# Stepwise changes to a minibinder against a bacterial protein

The target was a bacterial protein, or possibly one domain of it, described only as a natural product.

Target sequence: MKNFDIPLSIKSQKEFCDKTNSPHFAPLDGKCYACKSQIYEEKKQGSFFTGVSVDKASTQLITGCPHCYRSYCD

The starting design was an 86-residue minibinder: QLLVADKAPNRVRLVDPDRGITVWANRDLEFDVLNVAMERVVGGRTRYGSLVVSRDGDEVRILRQRARSFTPDEVREIARAVANLQ

Folding the sequences together gives this model.
Amino acid sequence: MKNFDIPLSIKSQKEFCDKTNSPHFAPLDGKCYACKSQIYEEKKQGSFFTGVSVDKASTQLITGCPHCYRSYCD
Amino acid sequence: QLLVADKAPNRVRLVDPDRGITVWANRDLEFDVLNVAMERVVGGRTRYGSLVVSRDGDEVRILRQRARSFTPDEVREIARAVANLQ
């Protein structure tokens, strides 16, 4: 079961980027610049769900919006 | 030449100091792809790019790219390098 928690995911992505010496590409507050959705919230997209879980925020470099697919590496 | 600067089971960071290139790749286990971020620093200017890469046996496919500051050869080189390290 995926866990979604906005404050925890914000903290986790910052810690991940610091630990891995990576730029923080994702918006600092999680609000996508393009579609205005919160990337750390689950969103129903027709028959499937999108969003960055706590686990993904703590273990992966987030480089784009899971909802609208806007790249943050441009 | 892209050199491994950091490696973990599902991520890698590559660097090429001669070209000012840094690459961050992570495997998205949900979709079985590599999400790749690329940075190029030349003359104090930073440019970014991104790729989504998959591997099918020995074949490396670039599913998406935003890489205006990287040549097609550089994009292919980066994609192969990250795919071979996963």

The site on the target consisted mostly of loops, including P23, F25, L61 and the stretch from Y69 to D74, with F16, T20 and K56 contributed by helices. The binder met it mainly with its strands, and a backbone hydrogen bond joined binder G49 to target C73.

All structures and binding outcomes here were predicted from modeled interfaces, and none was measured. Each variant was built on and compared with the reference, the best design up to that point. Replacements always name binder residues.

## 1. R13K and E39D

Together, R13K and E39D probably left the binder holding the target less tightly. R13, on strand 2, had grazed target T20 and N21, while E39, on strand 4, had grazed target P23. Both replacements kept the charge and shortened the side chain, yet the variant could not be placed reliably. Neither could be singled out, and both were dropped.

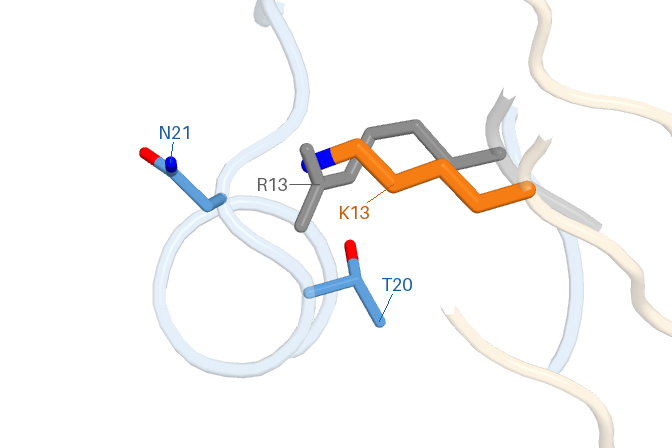
R13K near target T20 and N21, with the old side chain in gray, the new one in orange and target residues in blue. The close-ups each come from a single predicted structure, whose polar contacts are dashed; the description keeps to bonds found in a majority of the models.

## 2. N35E

Consider N35E, which was predicted to worsen binding. N35, on strand 4, had made no lasting contact with the target, and the variant's placement was uncertain. The added negative charge may have been unwelcome, but no lost contact accounted for the result. N35 stayed.

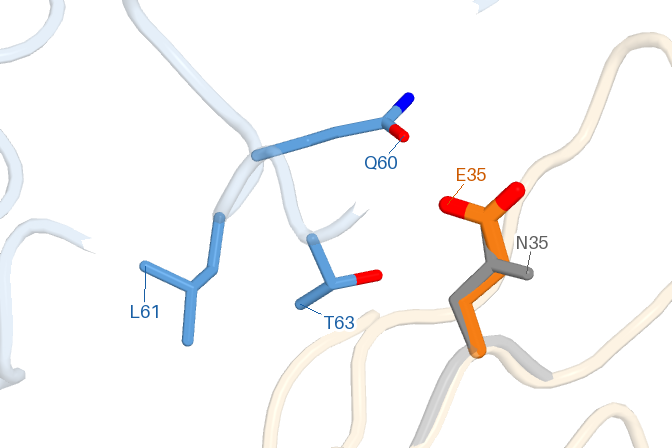
N35E laid onto the earlier design's pose, with target Q60, L61 and T63.

## 3. R11W

In the presence of R11W, predicted binding appeared enhanced. Old and new side chains both lay against target F16 and T20. Tryptophan's broad, largely nonpolar ring plausibly suited the phenyl and methyl groups there better than a flexible, charged arginine. Binder R13 also gained a hydrogen bond to the backbone of target T20. This variant became the reference.

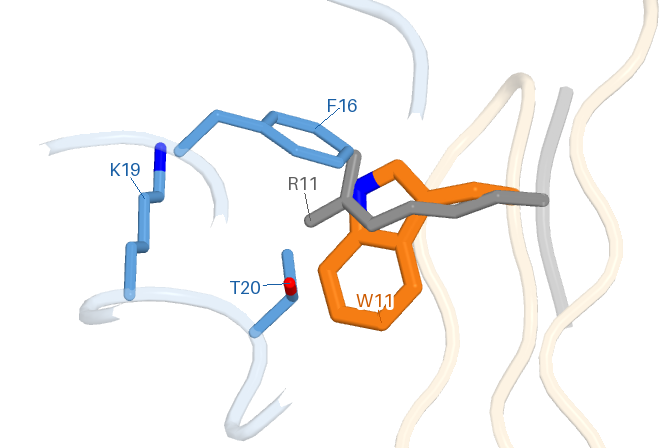
R11W beside target F16, K19 and T20.

## 4. S50D and R66H

With S50D and R66H, the binder was predicted to bind more strongly than the reference. On strand 5, D50 kept serine's contact with target C73 and hydrogen-bonded to target S71, a bond present in the starting design but absent from the reference. On strand 6, H66 gave up arginine's salt bridge to target D74 and only brushed S71, C73 and D74. Binder N26 traded a hydrogen bond to target Q60 for contact with L61.

A carboxylate is a good acceptor for a serine hydroxyl, which may have helped, but the credit belonged to the pair. Both were carried forward.

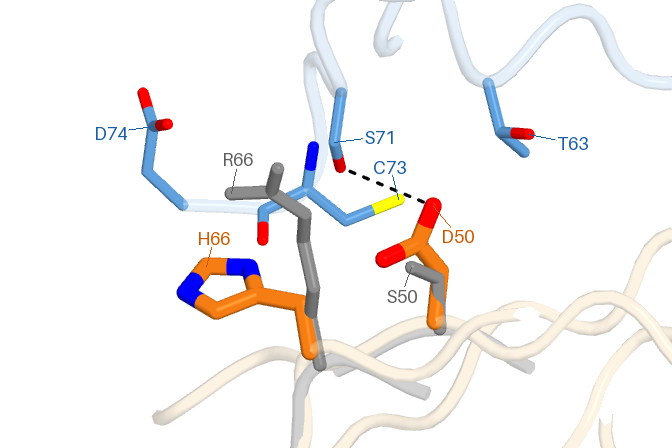
S50D and R66H among target T63, S71, C73 and D74.

## 5. D28H and Y48R

Once D28H and Y48R were introduced, binding was expected to fall far below the reference. D28, on strand 3, had formed a salt bridge with target K56, and Y48, on strand 5, had rested against target P23, F25 and C73. The variant found no dependable position. Losing either the charge pair or the aromatic cover could have been responsible, and neither replacement was kept.

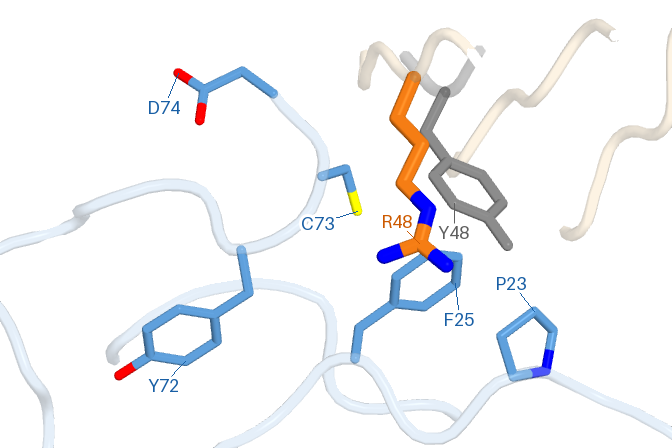
Y48R with target P23, F25, Y72, C73 and D74.

## 6. F31L and D50Q

The F31L and D50Q variant probably bound much less strongly. Q50 retained the contacts with target S71 and C73 and added a hydrogen bond to T63. In the binder's loop, however, L31 lost phenylalanine's faint contact with target K56, and neighboring E30 lost its salt bridge to that lysine. A disturbed loop may have outweighed the extra bond, though the two effects were not separated. The reference stood.

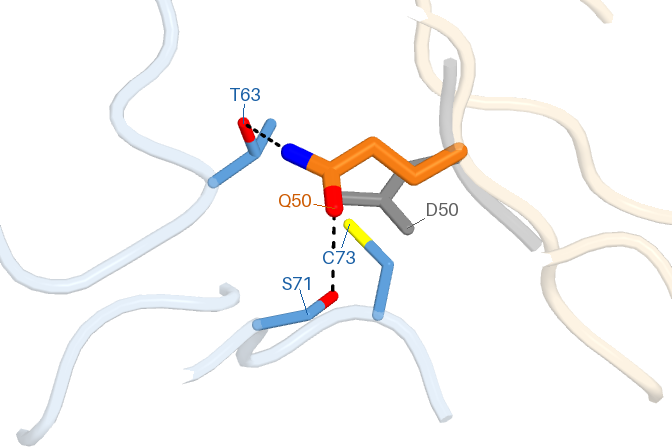
D50Q beside target T63, S71 and C73.

## 7. V42S

V42S probably left the binder gripping the target far less tightly. V42, on strand 4, had no persistent target contact, so the interface did not explain the variant's uncertain placement. Valine favors strands more than serine does and may have supported the binder's fold. It was retained.

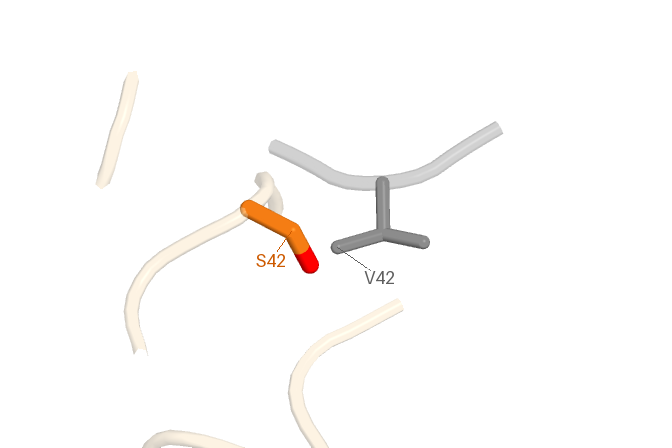
V42S laid onto the earlier design's pose, with no target residue close enough to draw.

## 8. R13F and Y48I

Next came R13F with Y48I, which sharply worsened predicted binding. R13 had only skimmed target T20 and N21, whereas Y48 had covered P23, F25 and C73. The variant could not be positioned with confidence. Isoleucine is hydrophobic but lacks tyrosine's flat ring, so this second setback involving Y48 suggested that shape mattered. Both had involved another replacement, however, and this pair was also discarded.

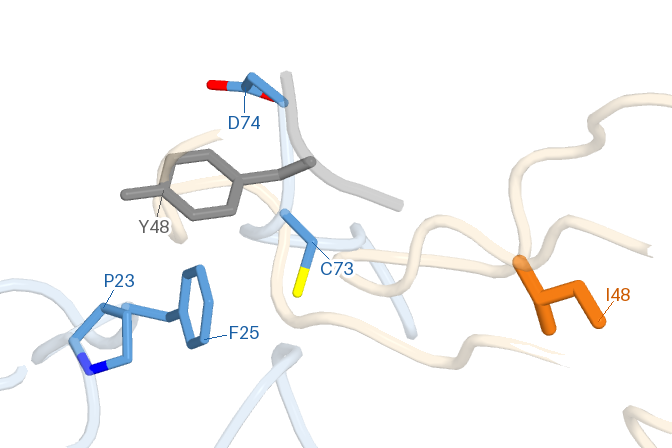
Y48I laid onto the earlier design's pose, with target P23, F25, C73 and D74.

## 9. A37R

With A37R present, modeled binding appeared greatly diminished. The methyl group of A37, on strand 4, had sat against target F25. Arginine gave no reliable complex, perhaps because a long, charged side chain could not fit that close nonpolar contact. Alanine stayed.

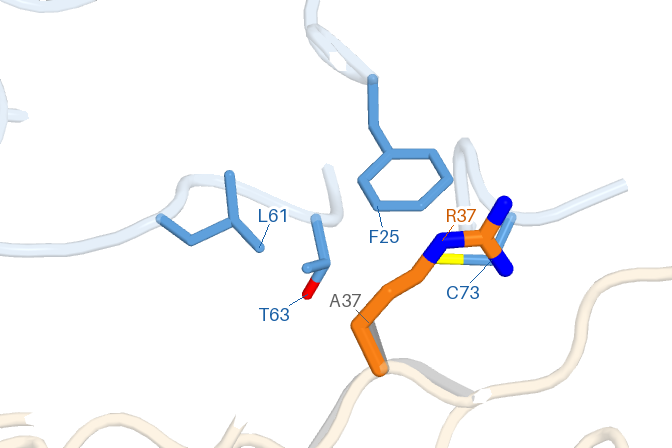
A37R laid onto the earlier design's pose, with target F25, L61, T63 and C73.

## 10. G49I and H66K

Carrying G49I and H66K, the binder was predicted to bind far more weakly than the reference. G49 had lain just within reach of target C73, and H66 of S71, C73 and D74. The variant's position was unresolved. A branched side chain might have crowded the close backbone approach that glycine allowed, but lysine's role could not be excluded. Both were dropped.

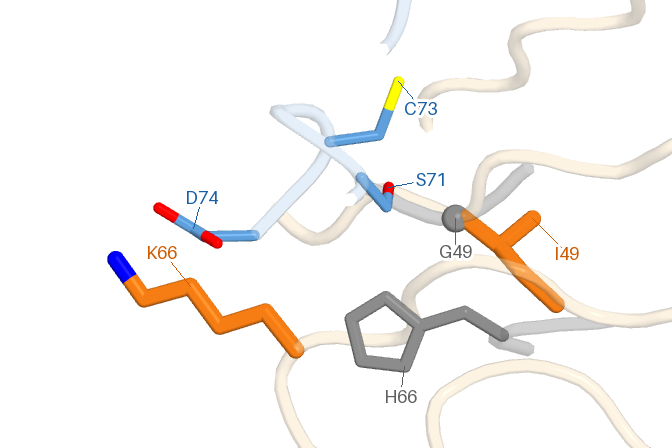
H66K and G49I laid onto the earlier design's pose, with target S71, C73 and D74.

## 11. R27K and A37V

Once R27K and A37V were made, binding was expected to decrease steeply. R27, on strand 3, had only grazed target Q60, while A37 had contacted target F25. No trustworthy placement emerged. Together with A37R, this suggested little room at position 37 even for a nonpolar branch, although R27K may have contributed. The reference was unchanged.

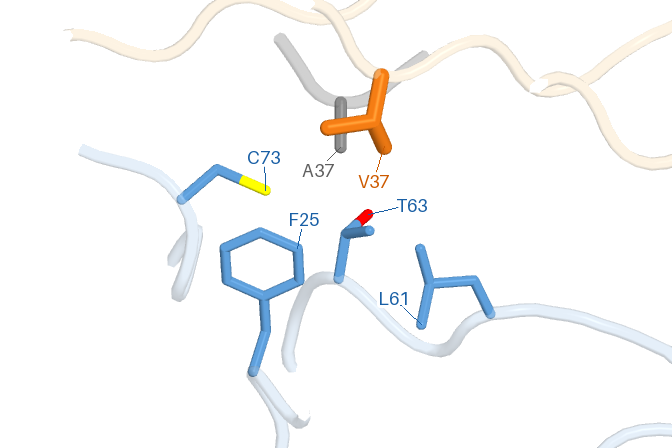
A37V with target F25, L61, T63 and C73.

## 12. E39D

The E39D variant probably bound far less strongly. E39's marginal contact with target P23 did little to explain why removing one methylene left the complex uncertain. Aspartate's poorer fit to strands was one possibility. This replacement alone might thus have accounted for variant 1, although the background differed. E39 was kept.

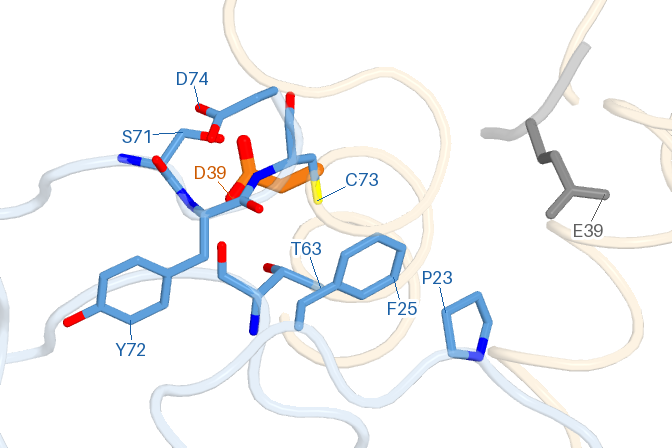
E39D laid onto the earlier design's pose, with target P23, F25, T63, S71, Y72, C73 and D74.

## 13. F31P and H66S

F31P and H66S probably left the binder much more loosely bound. F31 had made only glancing contact with target K56, as had H66 with S71, C73 and D74, and the variant lacked a reliable placement. Proline restricts the backbone and could have displaced the adjacent E30, but H66S was not tested alone. Neither was adopted.

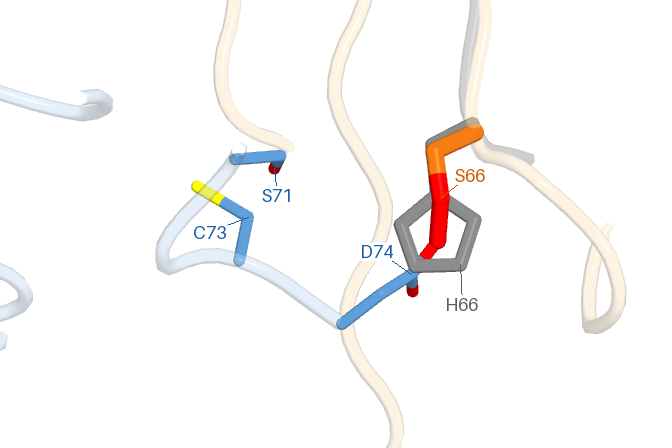
H66S near target S71, C73 and D74.

## 14. F31L and R64Y

Consider F31L with R64Y, which was predicted to worsen binding greatly. Besides F31's light touch on target K56, the reference had a hydrogen bond from R64, on strand 6, to the backbone of target Y69. Tyrosine might not have reproduced that bond, though the variant's pose was too uncertain to tell. Every variant altering F31 had fared badly, always with a second replacement. The reference remained.

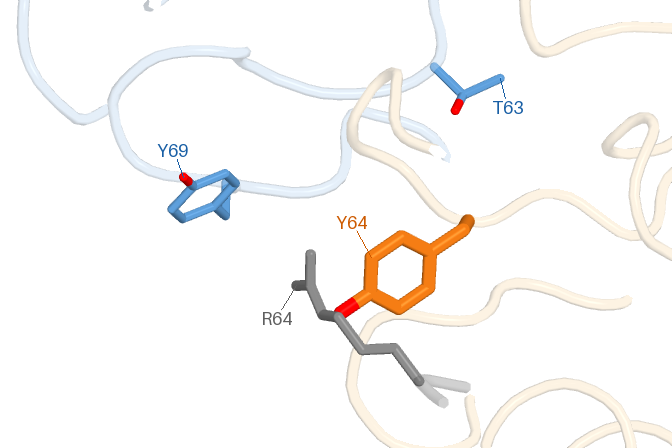
R64Y laid onto the earlier design's pose, with target T63 and Y69.

## 15. R13S

In the presence of R13S, predicted binding appeared greatly enhanced. Serine lost arginine's fleeting contacts with target T20 and N21, and binder N26 no longer rested against target L61, so the contacts did not explain the gain. Perhaps a long side chain cost more here than it returned. That would fit the lysine and phenylalanine variants, though each carried another replacement. This variant became the reference.

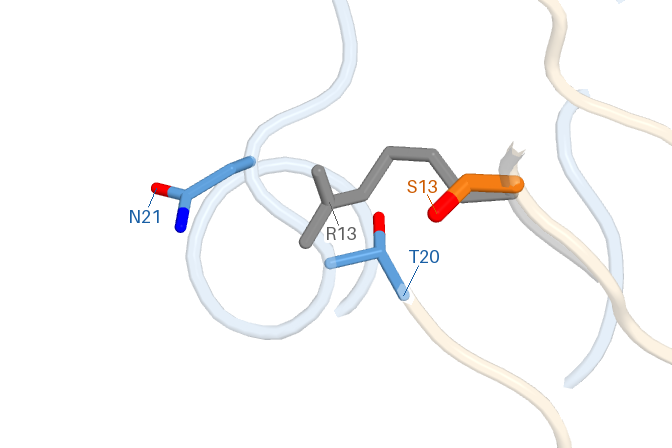
R13S near target T20 and N21.

## 16. V42S and L51I

With V42S and L51I, the binder was expected to bind far more weakly than the reference. Neither V42 nor L51, on strand 5, had contacted the target consistently, and the variant could not be placed dependably. V42S had already been damaging alone, so little could be learned about L51I. Both were discarded.

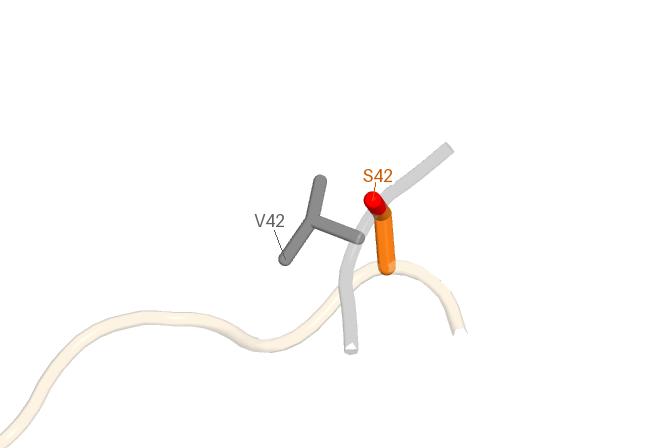
V42S laid onto the earlier design's pose, with no target residue near enough to show.

## The final design

The best design was variant 15, which carried R11W, R13S, S50D and R66H. It had a confidently modeled interface and was predicted to bind far better than the start.

Final sequence: QLLVADKAPNWVSLVDPDRGITVWANRDLEFDVLNVAMERVVGGRTRYGDLVVSRDGDEVRILRQHARSFTPDEVREIARAVANLQ

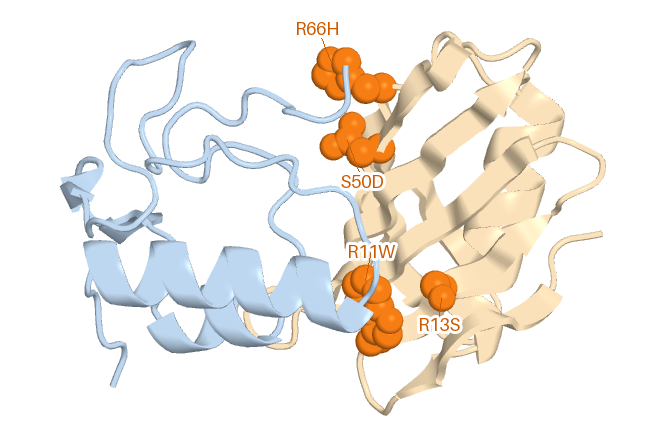
The whole final complex, with the target in pale blue, the binder in pale orange and side chains that differ from the start as orange spheres.

## What the target wants from a binder

The predictions favored aromatic cover for the target's nonpolar patches: binder W11 against F16, T20 and L61, W24 against S22, P23 and L61, and Y48 against F25 and C73. They also favored small residues at close approaches, with A37 against target F25 and G49 bonded through its backbone to C73. Serine was preferred over arginine at peripheral position 13.

Polar contacts completed the favored interface. Binder D28 and E30 paired with target K56, and E30 also with K2. D50 hydrogen-bonded to target S71, beside which H66 rested, while N26 and R64 bonded to the backbones of target L61 and Y69. W24, N26 and E30 were never replaced, so their importance was inferred from contacts alone.

The predictions argued against A37R, N35E, E39D and V42S, although the last three lay at positions with little or no target contact. More tentatively, since the evidence came from paired replacements, they discouraged altering D28, F31, Y48, G49 or R64.